The surface this binder covers is an exposed β-strand and the short helices and loops around it, on an FAD-binding FR-type domain-containing protein from Oceanospirillales. The binder is a 63-residue minibinder.

Target: MARSSARELSIQSIKSLSPHMKRVTLTGESLSDFPPDQATAYVKLAFDNPAMPEKPLLRSFSVVSSDQNTQHLTIDFAVHPGGNDQGPAARWLESASIGDPISVHGPGPTKRVNREADWFILTGDLTALPAIRANIEILPANAKGYVILEIPHQDDQQSLALEASSIPKGLEIIWVINPHPGQQKELLRETLANLPRLPGNPYLWAASELNSVLEIRNWVNGESLAPRSSRYISSYWQLGLSDEAHKVQKKEKLAEA

Starting binder: METLEEELERDARAALPSARRVRSERRGRRSRREVYDLADGRSVVVTITRLSPEVFIIRRKEL

The predicted pose of the binder on its target:
């Protein structure tokens, strides 16, 4: 039951989970019909577009949690190192105060691992960490495999924000600390390639910077590791490009996979 | 620029706050491995591997 109009929400709280991750809780009566069970779903936040005020700038964010009874919707924002983030979400967040309004569309569809796989690979950067967290939470208790997360600072490990008991014991979490995200496109792929393969058929879930995920896609294809029915590979941003320009590149380069 | 030991010590304080280090060894020029005992009786191995001056990998595994 897709909703055709935006929800008009306001900021209830902002807190830092880690040096480069902020958690925002939104509230509003229009959340009374927000669907339950949206692990791995996303929403789109509508930000001001001064050049064309009638065409807001839409940006996708993973649903961290929602609750119809308390009328809360929680989203995590990755903040790039260096403080020179010029996107509309970063600008909005820099001056954000409790009570500030925001229009929210969705939710969009879930992007879940296939729980029937024999083992799992989940990989990405801070922009994908909330979706990867949500996938970890829905894994079977006996899941085996690897989570490979590229983060700008070792203290950003705190942004995973999962109890140890929520993580399958066979799932190894590998942190790749890189203060310059996106500048080494091969880094996630090389880290993955150096890990032992497990028996059986994996499921691959990957989301990060466009060129980084293209490295992973090309490697997976060359190794015949996960056919298209056994993977989700997406880009969430592209180094040096606006989100609008990134979407054009994504359609051209990643859809052809 | 921190040594691998300093980075592991900071990681342990943040990720393993009640752990006690029981073994530490260099695993080559770019890698260090430490074993910690947790308050609940479990043991954890932490390995740090430096790929470049600013890029490194942290792995934690329960024994």
């Amino acid at each position: 039951m897709a909703r055709s109009s935006a929800r008009e929400l306001s900021i209830q709280s902002i807190k830092s989970l880690s040096p480069h991750m902020k958690r925002v809780t939104l509230t509003g009566e229009s959340l009374s019909d927000f669907p339950p069970d949206q692990a791995t779903a996303y929403v789109k936040l509508a930000f001001d577009n001064p050049a064309m005020p009638e065409k807001p700038l839409l940006r996708s964010f993973s649903v961290v949690s929602s609750d119809q009874n308390t009328q809360h919707l929680t989203i995590d924002f990755a903040v790039h190192p260096g403080g020179n983030d010029q996107g509309p979400a970063a600008r909005w967040l820099e001056s954000a105060s409790i009570g500030d309004p925001i229009s929210v569309h969705g939710p969009g569809p879930t992007k879940r691992v296939n729980r029937e796989a024999d083992w799992f690979i989940l990989t990405g950067d801070l922009t994908a960490l909330p979706a990867i967290r949500a996938n970890i939470e829905i894994l079977p208790a006996n899941a085996k495999g690897y989570v490979i997360l590229e983060i700008p600072h070792q203290d950003d490990q705190q942004s995973l924000a999962l109890e140890a008991s929520s993580i399958p014991k066979g799932l190894e979490i590998i942190w790749v600390i890189n203060p310059h995200p996106g500048q080494q496109k091969e880094l996630l792929r090389e880290t993955l390639a150096n890990l032992p393969r497990l028996p059986g058929n994996p499921y691959l879930w990957a989301a990060s910077e466009l060129n980084s995920v293209l490295e992973i896609r090309n490697w997976v294809n060359g190794e015949s590791l996960a056919p298209r029915s056994s993977r989700y590979i997406s880009s969430y941003w592209q180094l040096g490009l606006s989100d609008e320009a990134h979407k054009v590149q994504k359609k051209e380069k990643l859809a052809e996979a | 620029m921190e040594t691998l030991e300093e980075e592991l010590e900071r990681d342990a304080r943040a990720a393993l706050p009640s752990a006690r280090r029981v073994r530490s060894e260099r695993r080559g020029r770019r890698s260090r491995r430490e074993v910690y005992d947790l308050a609940d009786g479990r043991s954890v191995v932490v390995t740090i591997t430096r790929l470049s001056p600013e890029v490194f990998i942290i792995r934690r595994k329960e024994l």

All structures and binding effects here are computed, not measured. Residues numbered up to 63 are the binder's, and higher numbers are the target's.

At the start, the binder's last strand pairs with the target's strand through backbone hydrogen bonds, Phe56 to Ile177 and Ile58 to Trp175. Arg59 forms a salt bridge with Glu172, while the binder's helix reaches Gln154 and Gln157. Each trial modifies the best design so far, which I call the reference.

Trial 1 changes glutamate 54 to phenylalanine, phenylalanine 56 to leucine, arginine 59 to histidine and lysine 61 to histidine: likely a far poorer binder than the starting design. No reliable complex emerges, so only the old contacts offer clues. Glu54 hydrogen-bonded to His180, which a phenyl ring cannot do, and two mostly neutral histidines probably suit the acidic Glu172 less than Arg59 and Lys61 did.

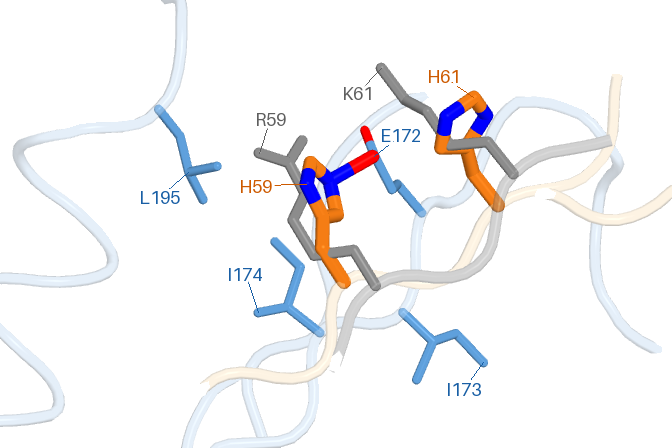
Arginine 59 to histidine and lysine 61 to histidine near Glu172 and Ile174, with old side chains gray, new ones orange and target residues blue. Each close-up shows one of several predicted models, with close polar atoms joined by dashes; the text follows the consensus of the predictions, so the two can differ.

Trial 2 takes proline 17 to arginine, alanine 39 to arginine, isoleucine 58 to proline and arginine 60 to phenylalanine. This variant should bind much less tightly, and its placement is uncertain. Proline lacks the amide hydrogen used in strand pairing, so it may disrupt the link to Trp175. Phenylalanine also cannot replace Arg60's hydrogen bond to Gln157.

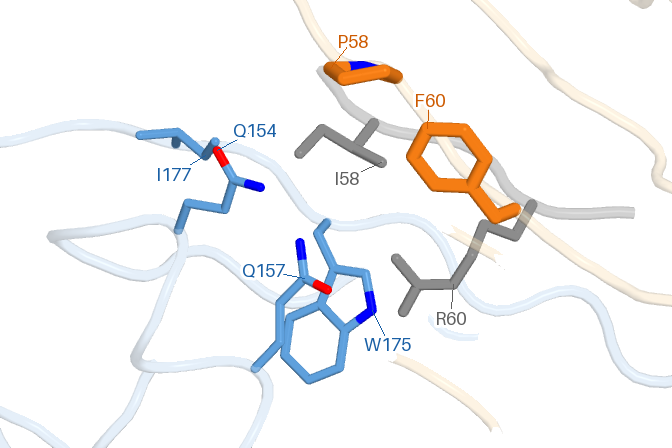
Isoleucine 58 to proline and arginine 60 to phenylalanine, with Gln154, Gln157, Trp175 and Ile177.

In trial 3, valine 55 to aspartate, phenylalanine 56 to tryptophan, arginine 59 to tyrosine and lysine 61 to histidine are expected to weaken binding sharply. Again there is no dependable pose. Plausible costs are a charge where Val55 rested against Leu187 and the loss of both basic partners of Glu172.

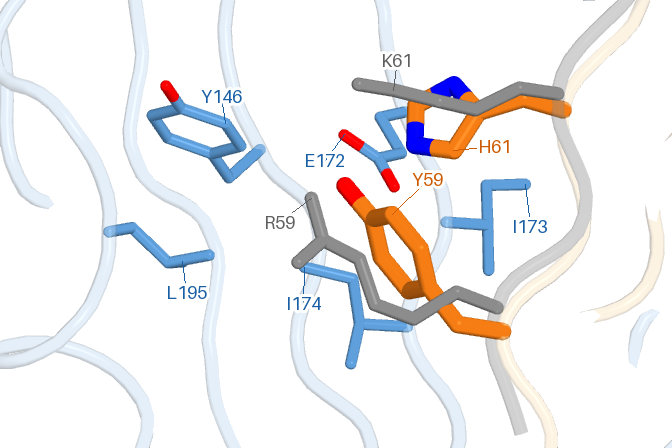
Arginine 59 to tyrosine and lysine 61 to histidine, overlaid on the reference pose near Glu172 and Ile174.

Trial 4 combines phenylalanine 56 to isoleucine, isoleucine 57 to glutamate, isoleucine 58 to methionine and arginine 59 to leucine. Predicted binding strength seems far lower, with no settled docking. Ile57 grazed Ile174, Val176 and Thr191, a largely nonpolar patch that probably suits glutamate poorly, and leucine cannot form the salt bridge.

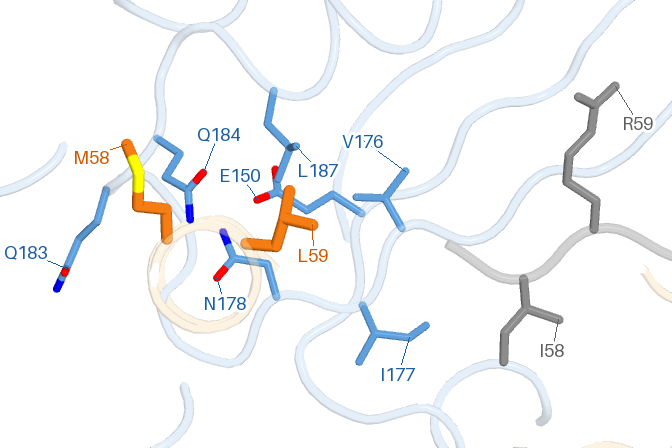
Isoleucine 58 to methionine and arginine 59 to leucine, overlaid on the reference pose with Val176, Ile177 and Leu187.

Following phenylalanine 56 to tyrosine, isoleucine 57 to threonine, isoleucine 58 to glutamate and arginine 60 to leucine in trial 5, the modelled complex shows severely impaired binding. Its geometry is unreliable, but the charge arriving where Ile58 lay against Ile177 is one suspect. Leucine's inability to hydrogen-bond to Gln157 is another.

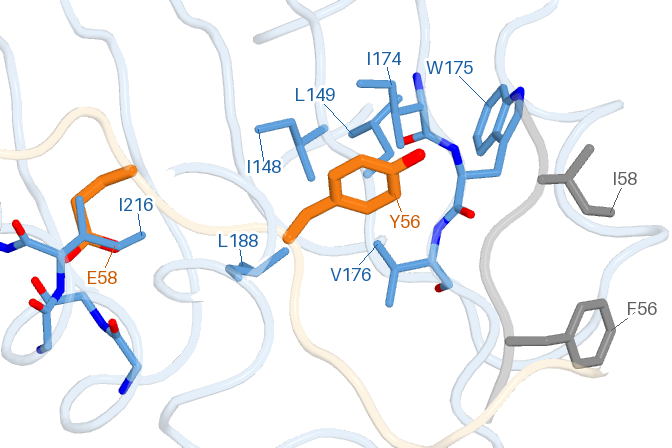
Phenylalanine 56 to tyrosine and isoleucine 58 to glutamate, overlaid on the reference pose with Ile174, Trp175 and Val176.

Trial 6 brings arginine 10 to glutamine, isoleucine 57 to threonine, arginine 59 to phenylalanine and lysine 61 to glutamate: likely a much poorer binder, again without a trustworthy pose. Glu172 would lose its salt bridge and gain an acidic neighbour, which may repel it. The starting design remains the reference.

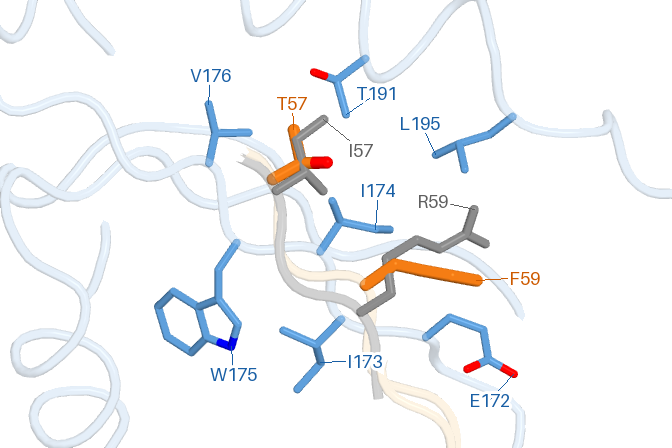
Arginine 59 to phenylalanine and isoleucine 57 to threonine, with Glu172, Ile174, Val176 and Thr191.

Trial 7 takes alanine 14 to lysine, alanine 15 to serine, arginine 60 to glutamate and glutamate 62 to glutamine. This variant should bind more tightly, and it becomes the reference. Glu60 keeps the hydrogen bond to Gln157, lies against and hydrogen-bonds to Trp175, and extends the backbone pairing to Ile173. Position 62 previously had no lasting contact, but its glutamine now meets Leu162 and Lys169 and hydrogen-bonds to the backbone of Ile167 and Pro168.

On the helix, Ser15's hydroxyl adds a hydrogen bond to Gln154, while Lys14 only brushes the target. Elsewhere, Ser18 reaches Glu163 and Val44 meets Leu162. The broader interface probably explains the gain, though no single substitution can be credited.

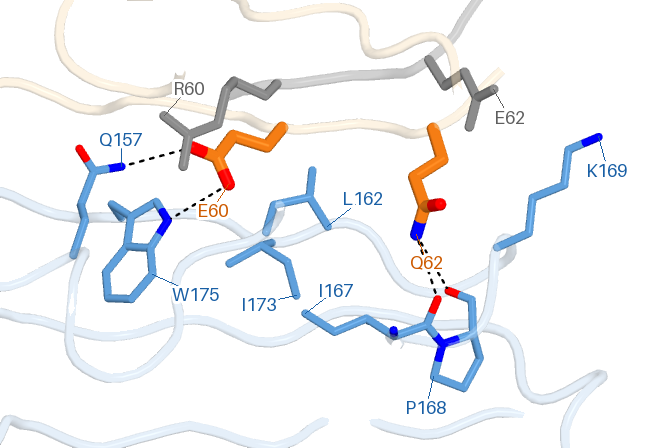
Arginine 60 to glutamate and glutamate 62 to glutamine, with Gln157, Leu162, Lys169, Ile173 and Trp175.

In trial 8, leucine 16 to phenylalanine, leucine 38 to phenylalanine, phenylalanine 56 to methionine and glutamate 60 to glutamine are expected to weaken binding. Gln60 reproduces the glutamate's contacts, and Met56 keeps those with Ile177 but not Gln154. Meanwhile, positions 16, 18, 44 and 62 let go of the Leu162 and Glu163 patch. The bulky new rings may unsettle that side of the binder.

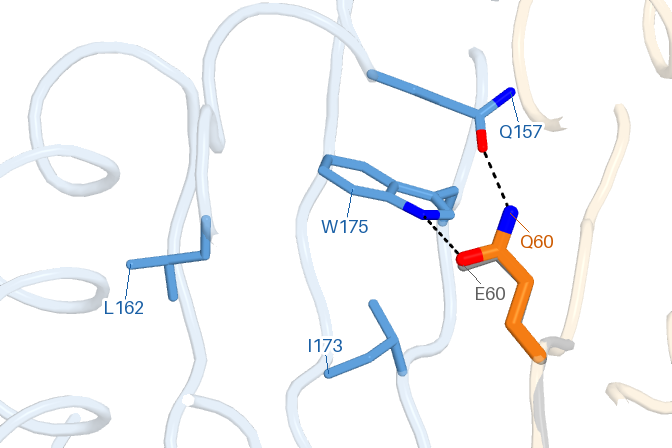
Glutamate 60 to glutamine, with Gln157, Leu162, Ile173 and Trp175.

Trial 9 is valine 55 to isoleucine alone, and predicted binding strength seems level with the reference. The longer side chain keeps Asn178 and Leu187 and also reaches Gln184. That extra contact brings no evident benefit, so valine stays.

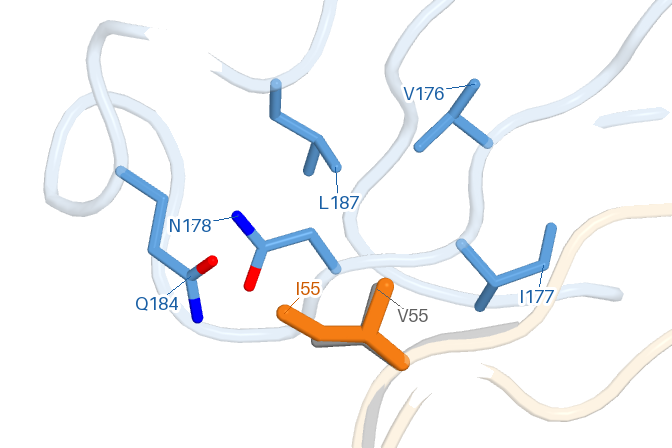
Valine 55 to isoleucine, with Asn178, Gln184 and Leu187.

Following serine 15 to threonine, valine 55 to phenylalanine, phenylalanine 56 to tyrosine and isoleucine 57 to tryptophan in trial 10, the modelled complex shows essentially unchanged binding. Thr15 hydrogen-bonds to Gln154 and Gln157. Trp57 covers Ile174 and Val176 and hydrogen-bonds to Thr191, while Phe55 trades Leu187 for Pro179 and Gln184. However, position 56 loses Gln154, and Glu60 no longer lies against Trp175. Gains and losses may cancel, and nothing is carried forward, but this stretch appears to have room for aromatics.

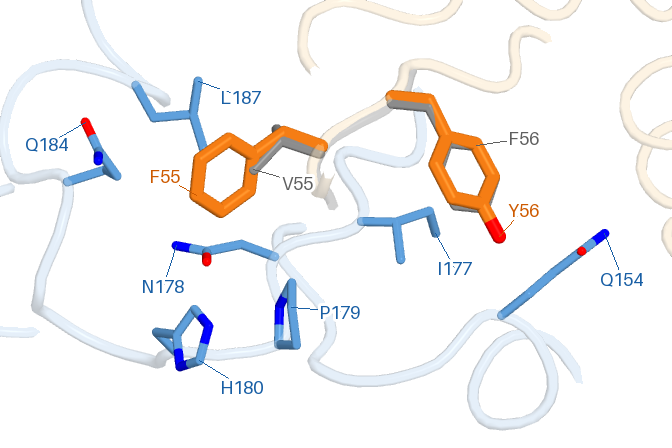
Phenylalanine 56 to tyrosine and valine 55 to phenylalanine, with Ile177, Asn178, Pro179 and Gln184.

Trial 11 makes leucine 38 to isoleucine, glutamate 54 to aspartate, isoleucine 57 to phenylalanine and glutamate 60 to proline: likely a far poorer binder, with no credible docking. Since position 57 has just accommodated a larger ring, proline is my main suspect. It cannot form glutamate's side-chain bonds to Gln157 and Trp175, and it probably disturbs the pairing with Ile173.

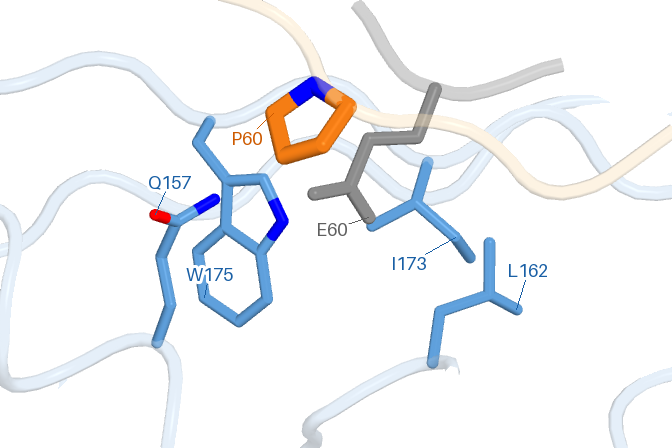
Glutamate 60 to proline, overlaid on the reference pose with Gln157, Ile173 and Trp175.

Trial 12 takes leucine 16 to glutamate, arginine 42 to asparagine, glutamate 60 to aspartate and leucine 63 to threonine. This variant should bind much less tightly. Asp60 keeps the charge but is left just skimming Ile173, which suggests it is too short to reach Gln157 and Trp175. Position 16 also loses Leu162 and Glu163, position 42 its hydrogen bond to the Leu162 backbone, and position 63 its backbone link to Lys169.

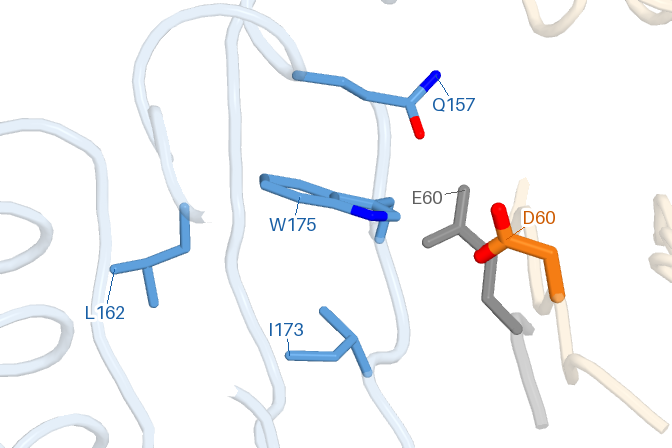
Glutamate 60 to aspartate, with Gln157, Ile173 and Trp175.

In trial 13, aspartate 11 to arginine is expected to improve binding. The aspartate held Gln154 only through a backbone hydrogen bond. Arginine keeps that, adds side-chain hydrogen bonding and lies along Gln154, as its length and donor-rich tip allow. Ile57 also settles against Val176. With only one substitution, the gain belongs to Arg11, and this becomes the reference.

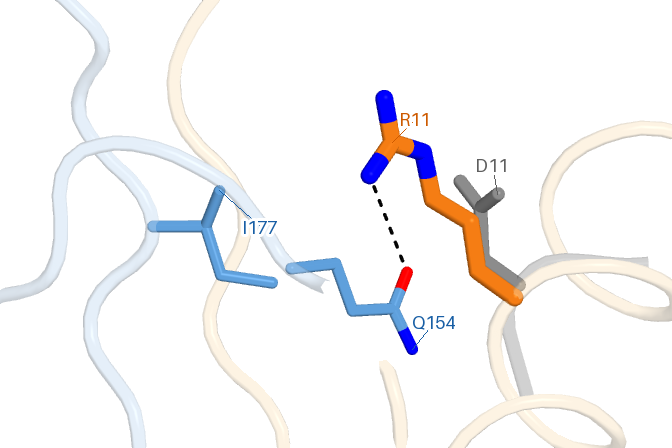
Aspartate 11 to arginine, with Gln154 and Ile177.

Trial 14 combines arginine 11 to valine, leucine 38 to asparagine, arginine 59 to glutamine and glutamate 60 to arginine. Predicted binding strength seems far lower. Val11 touches Gln154 without hydrogen-bonding to it, and Ser15 and Ile58 lose that residue too. Gln59 keeps Ile174 but gives up the salt bridge, Arg60 loses Trp175, and Arg42 ends up near the like-charged Lys169. The damage is probably cumulative.

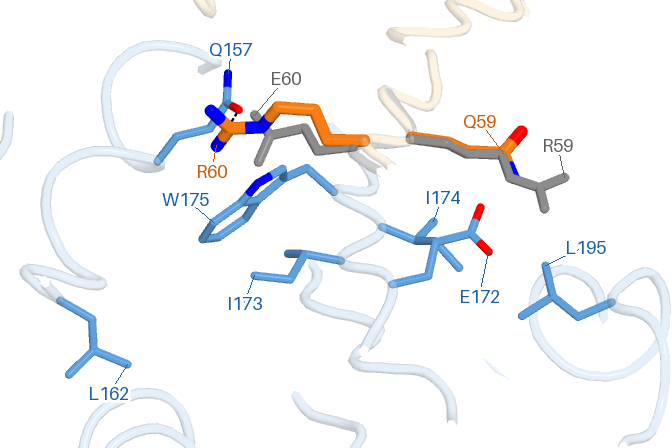
Glutamate 60 to arginine and arginine 59 to glutamine, with Gln157, Glu172, Ile174 and Trp175.

Following leucine 16 to valine, serine 18 to glycine, arginine 26 to lysine and threonine 47 to isoleucine in trial 15, the modelled complex shows about the same binding, so the reference stands. Positions 26 and 47 have no regular target contact either way. The smaller residues at 16 and 18 drop their contacts with Leu162 and Glu163, so those seem dispensable, and their loss alone is unlikely to explain trials 8 and 12.

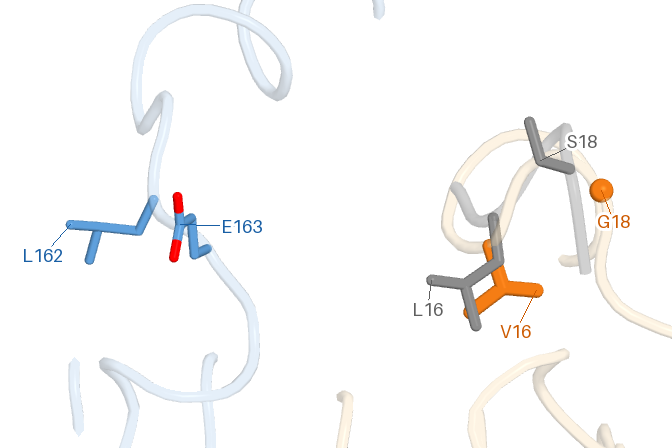
Leucine 16 to valine and serine 18 to glycine, with Leu162 and Glu163.

Trial 16 brings lysine 14 to arginine, serine 18 to threonine, arginine 42 to threonine and arginine 59 to methionine: likely a poorer binder. In the current reference, Lys14 touches Gln154 and forms a salt bridge with Asp155, and arginine does the same. Met59 keeps Ile174 but cannot pair with Glu172, and Thr42 loses the hydrogen bonds to the backbone of Leu162 and Ser165. Thr18 leaves Glu163, and Glu60's hydrogen bond to Trp175 also goes. Removing the arginines at 42 and 59 is the likeliest cause.

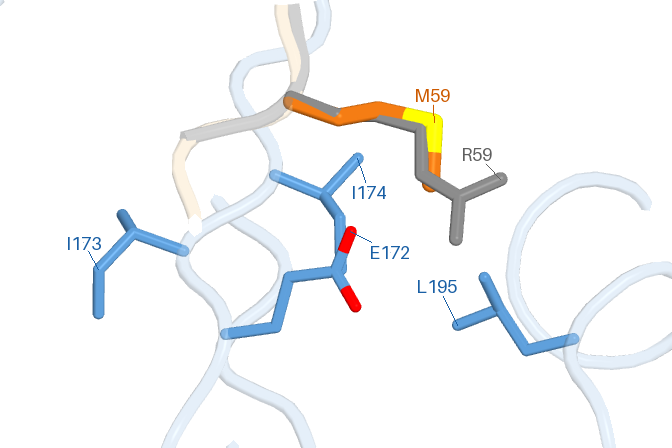
Arginine 59 to methionine, with Glu172 and Ile174.

Trial 17 makes lysine 14 to arginine on its own, and this variant should bind about as well as the reference. Either long, basic side chain lies against Gln154 and pairs with Asp155. Lysine stays, and the decline in trial 16 probably came from the other substitutions.

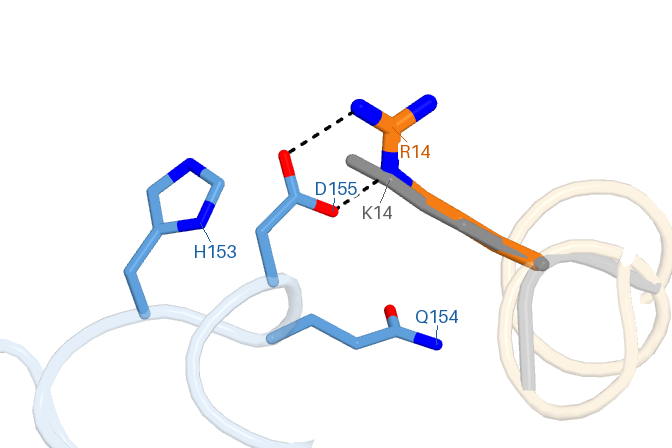
Lysine 14 to arginine, with His153, Gln154 and Asp155.

The best design overall comes from trial 13, carrying Arg11, Lys14, Ser15, Glu60 and Gln62. It has a confidently modelled interface and is predicted to bind far better than the start.

Final binder: METLEEELERRARKSLPSARRVRSERRGRRSRREVYDLADGRSVVVTITRLSPEVFIIREKQL

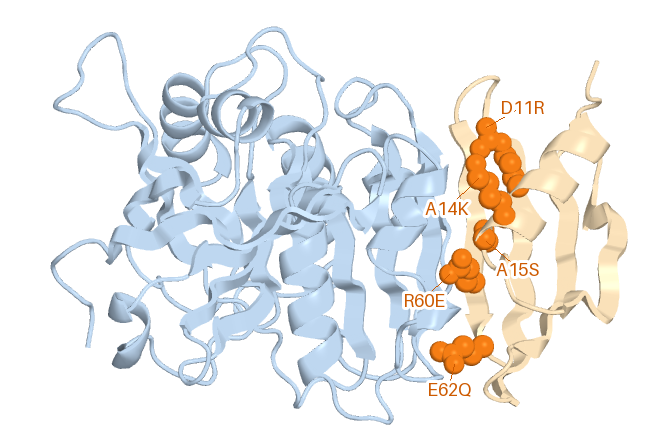
The final complex, with the target pale blue, the binder pale orange and side chains that differ from the start as orange spheres.

For this target, the predictions favor an unbroken binder strand whose positions 56, 58 and 60 pair with Ile177, Trp175 and Ile173. They favor hydrophobic or aromatic side chains at 55 to 57, isoleucine at 58, and arginine at 59 facing Glu172. Position 60 suits glutamate, whose reach to Gln157 and Trp175 glutamine can match, and Gln62 and Arg42 supply hydrogen bonds to the target's backbone. On the helix, they favor arginine at 11 and a small hydroxyl residue at 15 for Gln154, with lysine or arginine at 14 for Asp155.

They disfavor proline in the pairing strand, acids at 57, 58 or 61, aspartate at 60, and removing the arginines at 42 and 59. Those warnings all come from combined substitutions, so they are less certain than the predicted benefit of Arg11, which was tested alone.